Our target is ErpA, an iron-sulfur cluster insertion protein from Baumannia cicadellinicola subsp. Homalodisca coagulata.

Here is its sequence: MNEMIRFPLQLTDSAINRIKTLIAEEANPHLKFRVYITGGGCSGLQYGFTFDDKVNEEDIAIEKQGVVLIVDPISLQYLLGGLVDYSEGLKGSRFFIINPNVQTTCSCGSSFSMT

And here is our starting binder, a 123-residue nanobody: DVQLVESGGGLVQPGGSLRLSCAASGRTFSLKVMGWFRQAPGKEREFIGAILLSWNLPYYALSEKGRFTISRDNSKNTLYLQMNSLRPEDTAVYYCAAKSRTRFGDNDEYDYWGQGTLVTVSS

Predicted structure:
């Protein structure tokens, strides 16, 4: 394991590889992977993932193995120390976050609460 | 134009605690991130953790197991590293570092470095 990781939010190799594949399919090398928090879901807060070619002035940008992850500072407060992963499982293929700062997510797997 | 000075290092027994300080001076208003690193003899420099200054948000290396805490005192322009449950493998020179940007990357470097403070954990 490379201990030189100095990032406020991390990506697994699985997530990196999937993001690279999706960017290649879009034929747009400027796409970046955006992670954000929004209201909703069964637990009141929800992780969101999208591709975006714009970086806002206040965004935190994290580059790992040629993939750029971007996150706004408000969302980052909920995500600090988290790990973005990708899984092909029984609930289908999806991105998700392992987040040490939240309670267990609901059965849908995409929402959480801070208590 | 930013100077960082670490203090608080010394000899401590295994299981003990130590708090390191990093005093920042100069054009500190431009700083966005401050962090702690360490380097044991014969090993590469290792990231411990950092703080996003504008939001006072600390984060830590994935290898960190919750023994270390980063905090700051805005009135004294000082960064702290509280180290608990110290082990002989924590023996290293500890460095404070700072940078003026919130971009993180494989090639990203911190702009300013202190001289380091030695921590020795030995019975």
């Amino acid at each position: 394991m490379n201990e030189m990781i100095r990032f406020p939010l991390q990506l697994t190799d699985s997530a990196i590889n999937r993001i690279k594949t999706l960017i290649a399919e879009e034929a747009n090398p400027h796409l970046k992977f955006r992670v954000y928090i929004t209201g909703g879901g069964c637990s009141g807060l929800q992780y969101g993932f999208t591709f975006d070619d714009k970086v806002n002035e206040e965004d935190i940008a994290i580059e790992k193995q040629g993939v750029v992850l971007i996150v706004d500072p408000i969302s980052l407060q909920y995500l600090l120390g988290g790990l973005v992963d990708y899984s092909e499982g029984l609930k289908g293929s999806r991105f998700f976050i392992i987040n040490p700062n939240v309670q267990t997510t609901c059965s849908c797997g995409s929402s959480f609460s801070m208590t | 134009d930013v100077q960082l000075v670490e203090s608080g290092g010394g000899l401590v027994q295994p299981g003990g605690s130590l708090r390191l300080s990093c005093a920042a001076s100069g054009r500190t208003f431009s700083l966005k991130v401050m962090g702690w690193f360490r380097q044991a003899p014969g090993k590469e420099r290792e990231f411990i953790g950092a703080i996003l200054l504008s939001w006072n948000l600390p984060y830590y290396a994935l290898s960190e197991k919750g023994r270390f805490t980063i905090s700051r005192d805005n009135s004294k322009n000082t960064l702290y590293l509280q180290m608990n449950s110290l082990r002989p493998e924590d023996t290293a020179v500890y460095y404070c570092a700072a940078k003026s940007r919130t971009r993180f990357g494989d090639n990203d470097e911190y702009d300013y470095w202190g001289q380091g403070t030695l921590v020795t954990v030995s019975s």

The site on ErpA spans an N-terminal loop including R6, F7 and P8, an acidic loop leading into the strand from I60 to K64, and a helical patch carrying P73, L76 and Q77. We number each chain sequentially, without an antibody scheme. Every structure and outcome here is a computer prediction, with nothing measured at the bench. Each candidate is compared with the best design so far, which we call the parent.

## Candidate 1: positions 54 and 103

We begin with two swaps: S to R at position 54 in CDR2, and R to Y at position 103 in CDR3. The serine has no lasting partner, while the old arginine forms a salt bridge with target E63. The pair scores above the start and becomes the parent. Now R54 bridges to target E58, and Y103 lies against target A61 and E63, hydrogen bonding to the latter. Either swap, or both, could be responsible.

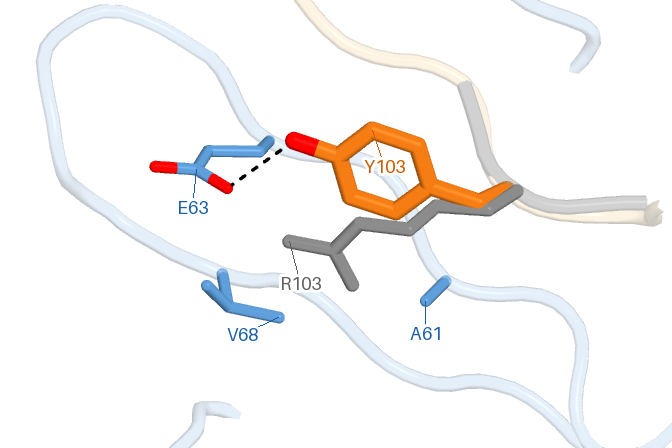
R to Y at position 103, with the old side chain gray, the new one orange, and target A61, E63 and V68 blue. Throughout, dashed lines are the polar contacts of just the one model drawn; the text goes by what most predictions agree on, which may be fewer bonds.

## Candidate 2: position 57

Next comes L to W at position 57, where a CDR2 leucine rests on target Q77 and L80. The prediction hardly moves, so leucine stays. Tryptophan covers the same residues, suggesting that its extra bulk finds little useful surface.

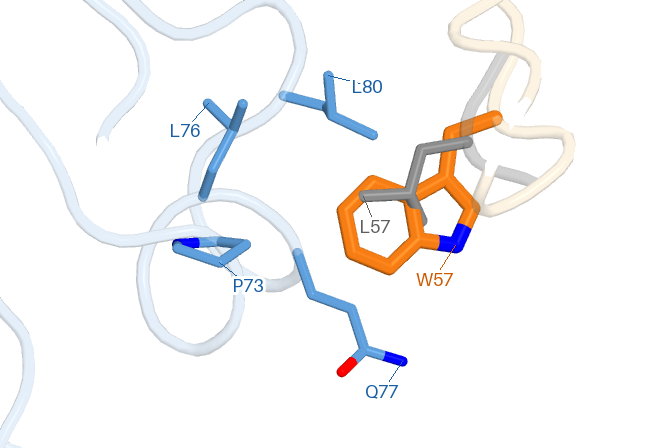
L to W at position 57, beside target Q77 and L80.

## Candidate 3: position 52

Consider L to Y at position 52, also in CDR2. This leucine only grazes target I60 and L76. The candidate scores far below the parent. It cannot be placed reliably on ErpA, so we have no contacts to explain why.

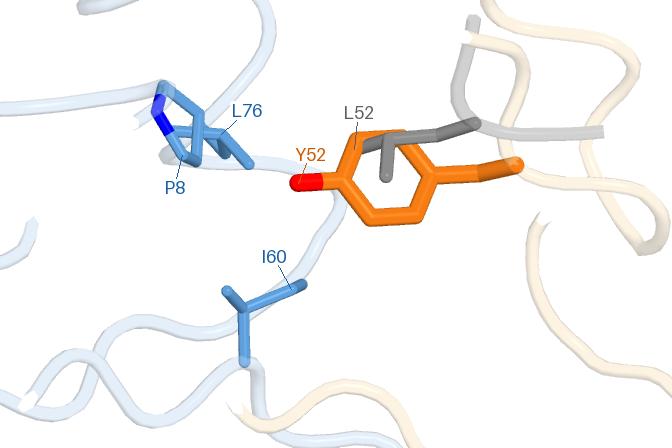
L to Y at position 52, with target P8, I60 and L76.

## Candidate 4: position 106

In CDR3, we swap D to E at position 106. Aspartate touches target K64 and hydrogen bonds to the backbone of target E63 and Q65. The result is a near tie, and the parent stands. Glutamate keeps those contacts and leans on Q65, while binder T102 loses a hydrogen bond to target D59. Small changes may be cancelling.

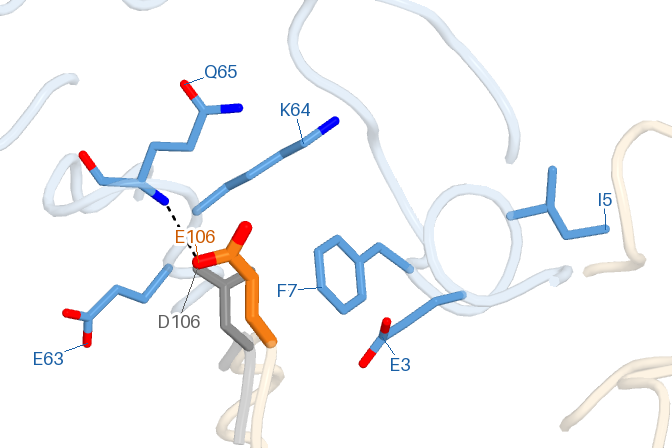
D to E at position 106, near target E63, K64 and Q65.

## Candidate 5: position 52

Now take L to F at position 52, replacing the leucine that just reaches target I60 and L76. This swap is predicted to boost binding, and we carry it forward. The ring nestles against target P8, I60 and L76, probably filling a hydrophobic hollow that leucine leaves partly empty. Tyrosine differs only by a hydroxyl, which this spot apparently cannot accommodate.

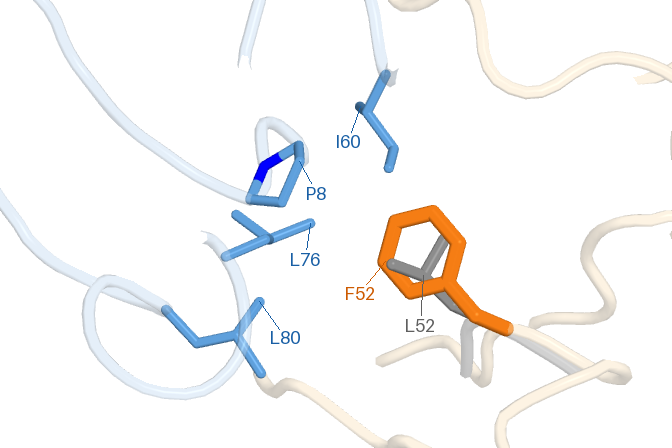
L to F at position 52, among target P8, I60, L76 and L80.

## Candidate 6: position 106

On this parent, we try D to E at position 106. Here aspartate makes a salt bridge with target K64 alongside its backbone bonds. The candidate scores about level and is set aside. Glutamate preserves the hydrogen bonds but loses the bridge, which suggests that the bridge contributes little.

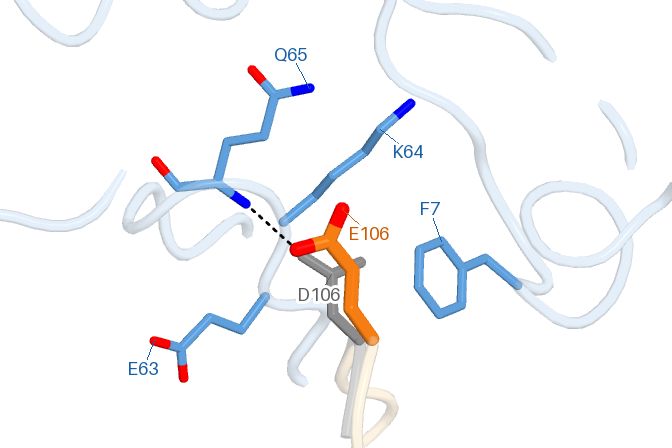
D to E at position 106, with target F7, E63, K64 and Q65.

## Candidate 7: position 57

What about L to Y at position 57, where leucine lies over target Q77 and L80? Predicted binding is essentially unchanged, and we keep leucine. Tyrosine retains the packing and adds hydrogen bonds to target Q77 and the P73 backbone. Such bonds may merely replace ones made with water.

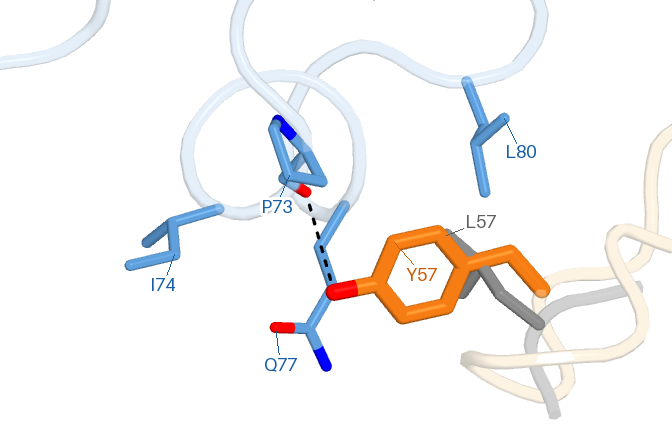
L to Y at position 57, beside target P73, Q77 and L80.

## Candidate 8: position 105

We turn to G to H at position 105, a CDR3 glycine in faint contact with target F7 and E63. This one comes out behind in the prediction. Histidine does rest on E63, but binder L62 loses touch with target I5. Perhaps the loop needs glycine's small size or backbone freedom here.

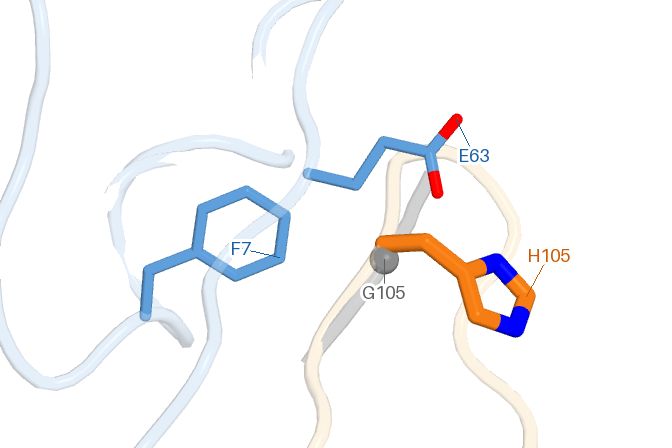
G to H at position 105, near target F7 and E63.

## Candidate 9: position 102

Nearby is T to Y at position 102. Threonine touches target I60 and hydrogen bonds to the backbone of target D59 and A61. The candidate is expected to be a stronger binder and takes over as parent. Tyrosine gives up the D59 bond, keeps the other contacts and extends across target E58. Its broad ring plausibly offers more than the lost bond did.

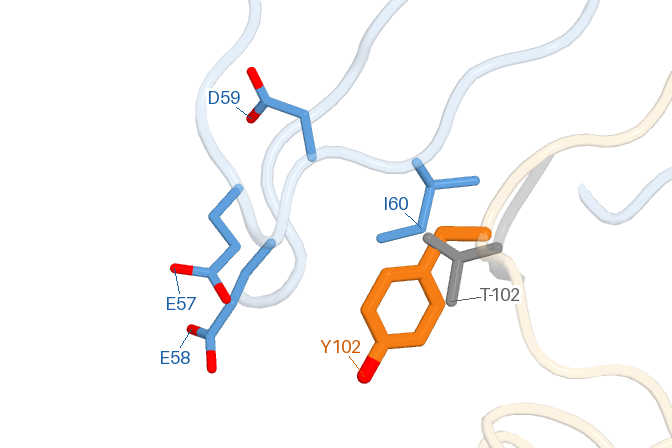
T to Y at position 102, alongside target E57, E58, D59 and I60.

## Candidate 10: position 59

Back in CDR2, we have Y to M at position 59. Tyrosine sits against target F7, P8 and L80 and hydrogen bonds to the backbone of target R6. The swap is predicted to diminish binding. Methionine reaches all those residues but lacks the hydrogen bond, so the hydroxyl, or the rigid ring positioning it, probably matters.

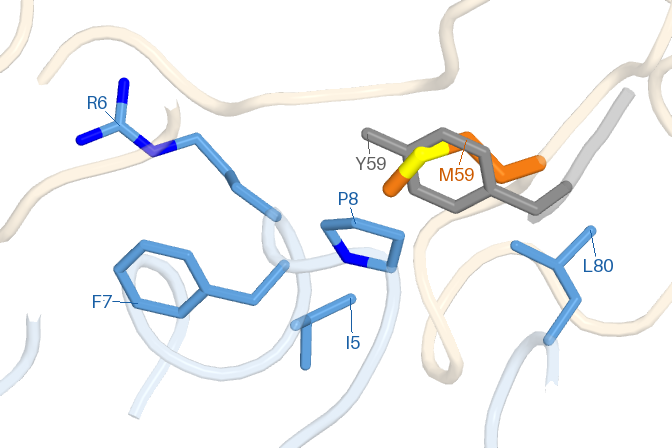
Y to M at position 59, with target R6, F7, P8 and L80.

## Candidate 11: position 55

Now for W to P at position 55, where a CDR2 tryptophan spans target E58, I60 and P73. It scores below the parent. Proline merely brushes target Q77, and binder R54 loses its salt bridge to target E58. The likely cost is the missing aromatic surface, though proline may also reshape the loop.

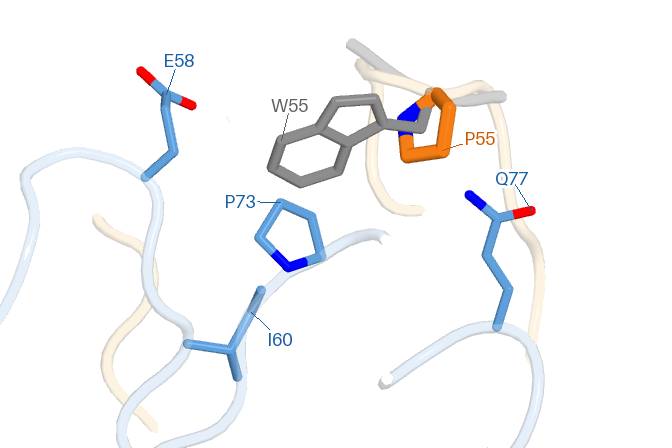
W to P at position 55, near target E58, I60, P73 and Q77.

## Candidate 12: position 106

We revisit D to E at position 106, now with binder Y102 in place. Aspartate still contacts target E63, K64 and Q65, and also lies near target E3. Glutamate comes out slightly ahead in the prediction and joins the parent. It holds the same contacts without the close approach to E3, possibly easing repulsion between negative charges. Given the earlier ties, this small effect seems to depend on context.

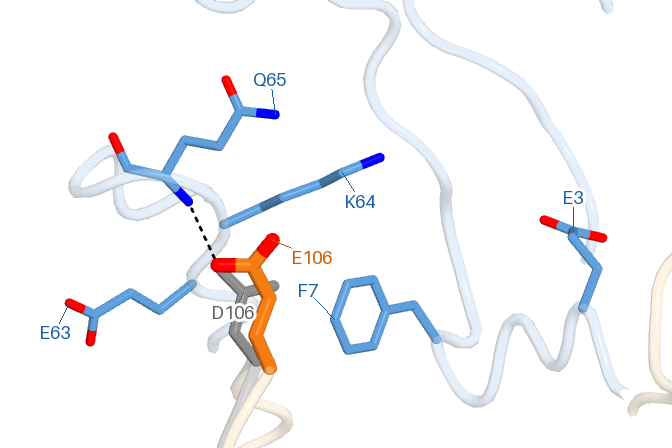
D to E at position 106, with target E3, E63, K64 and Q65.

## Candidate 13: position 110

Further along CDR3 is Y to F at position 110. Tyrosine makes only glancing contact with target R6. The prediction shows no clear difference, so tyrosine remains. Phenylalanine settles more fully against R6, but neither that contact nor the hydroxyl seems decisive.

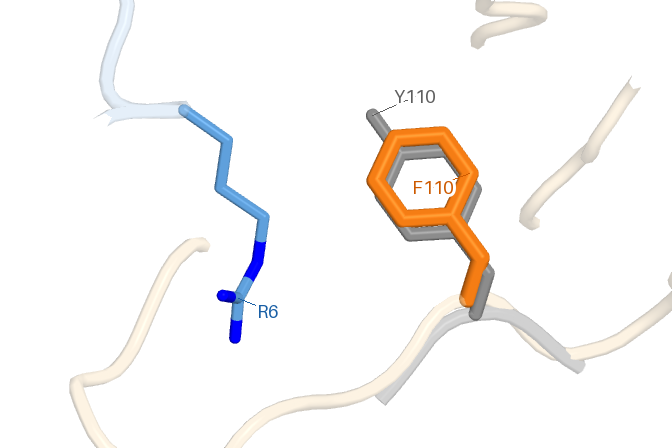
Y to F at position 110, beside target R6.

## Candidate 14: position 52

Here we swap F to Y at position 52, adding a hydroxyl to the ring seated among target P8, I60 and L76. The candidate falls far behind in the prediction, with no trustworthy placement on ErpA. Tyrosine has now fared this way in two backgrounds. A reasonable inference is that its hydroxyl crowds the hollow or is buried without a partner.

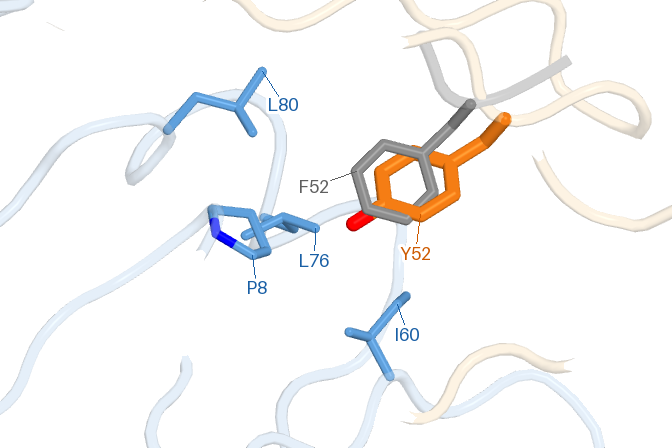
F to Y at position 52, among target P8, I60, L76 and L80.

## Candidate 15: position 103

Take Y to E at position 103, whose tyrosine lies against target E63 and hydrogen bonds to it. This is expected to be a much weaker binder. Glutamate loses both interactions and scarcely reaches target A61, while binder E106 ends up near E63. Lost packing and added negative charge beside an acidic residue probably both hurt.

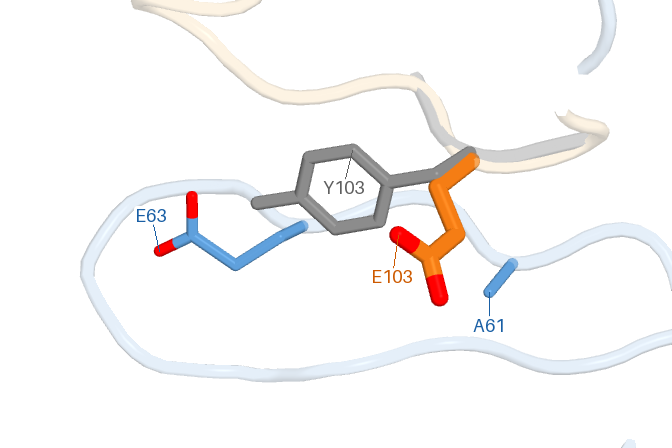
Y to E at position 103, next to target A61 and E63.

## Candidate 16: position 109

With E to K at position 109, we reverse the charge of a CDR3 residue that forms a salt bridge with target R6. It scores on a par with the parent, which we retain. Lysine only skims target M4 and R6, but binder framework residue R45 gains a salt bridge to target E3, which may compensate.

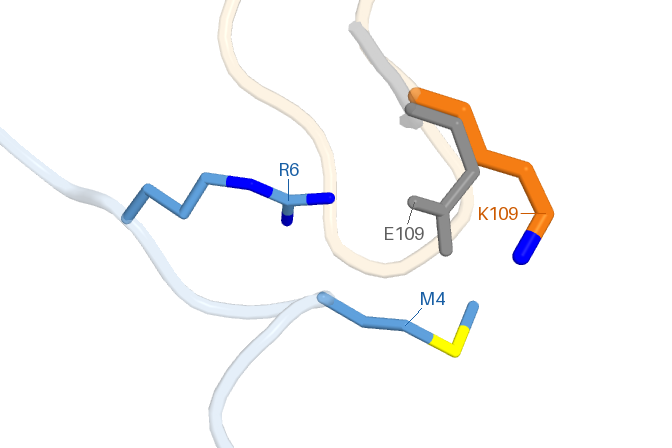
E to K at position 109, near target M4 and R6.

## Candidate 17: position 102

Next is Y to W at position 102. Tyrosine covers target E58 and I60 and pairs its backbone with target A61. The swap is predicted to diminish binding sharply. Tryptophan keeps those same contacts, so they do not explain the drop. Elsewhere, binder F37 and L57 lose contact with target R6 and L80 respectively, hinting that the larger ring shifts the whole fit.

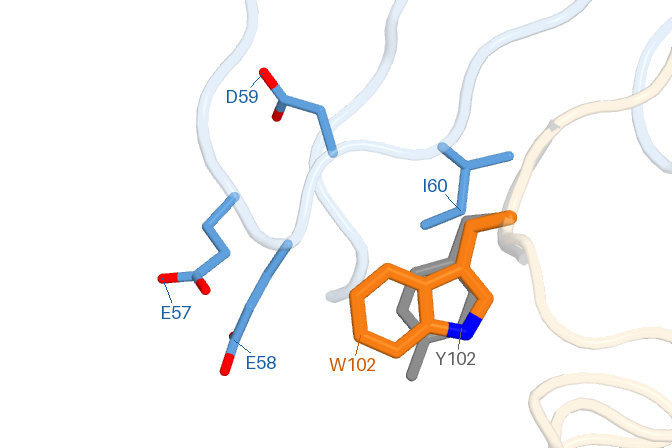
Y to W at position 102, alongside target E58, D59 and I60.

## Candidate 18: position 109

Consider E to D at position 109, shortening the glutamate paired with target R6. Predicted binding holds steady, and the parent is unchanged. Aspartate makes the same salt bridge, so either length appears to serve.

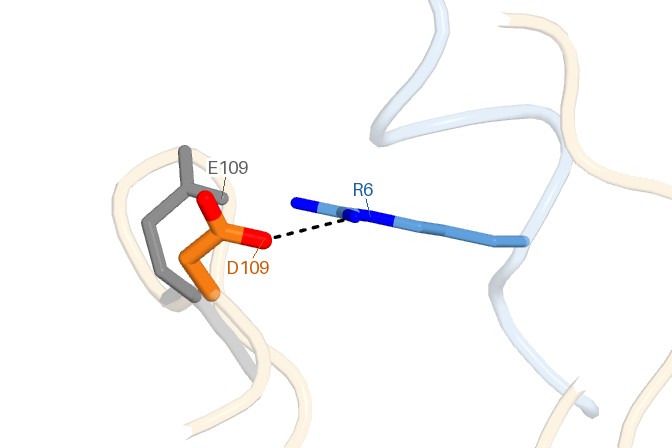
E to D at position 109, beside target R6.

## What this target wants

The best design overall is candidate 12, which scores far above the start and has a confidently predicted interface. It carries the swaps to F52, R54, Y102, Y103 and E106.

Here is its sequence: DVQLVESGGGLVQPGGSLRLSCAASGRTFSLKVMGWFRQAPGKEREFIGAIFLRWNLPYYALSEKGRFTISRDNSKNTLYLQMNSLRPEDTAVYYCAAKSRYYFGENDEYDYWGQGTLVTVSS

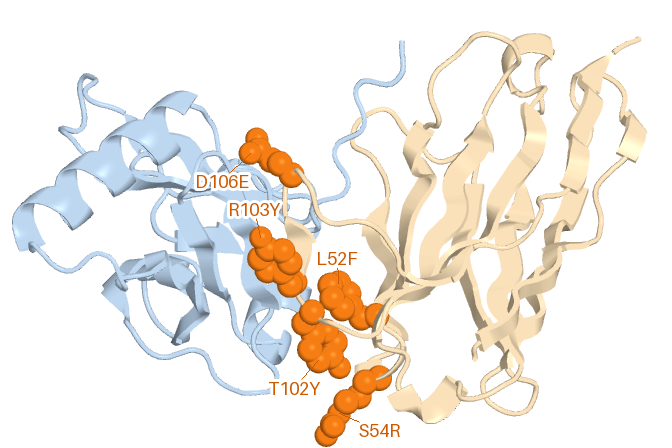
The whole complex, with ErpA pale blue, the nanobody pale orange, and side chains that differ from the start as orange spheres.

The predictions favor aromatic side chains gathered around target P8 and I60. In the binder's CDR2, that means phenylalanine at 52, a broad tryptophan at 55, and tyrosine at 59 bonding to the target backbone. In CDR3, the backbones of Y102, F104 and E106 pair with the target strand at A61 and E63, with glycine preferred over histidine at 105. Binder R54 and Y103, favored as a pair, offer a positive charge and a hydrogen bond donor to target E58 and E63.

The predictions are indifferent to the swaps tried at binder positions 57, 109 and 110, and lean toward glutamate at 106 slightly at most. They argue against proline at 55 and methionine at 59, and strongly against tyrosine at 52, tryptophan at 102 and glutamate at 103. On this surface, they favor rings closely matched to their sites in both size and polarity.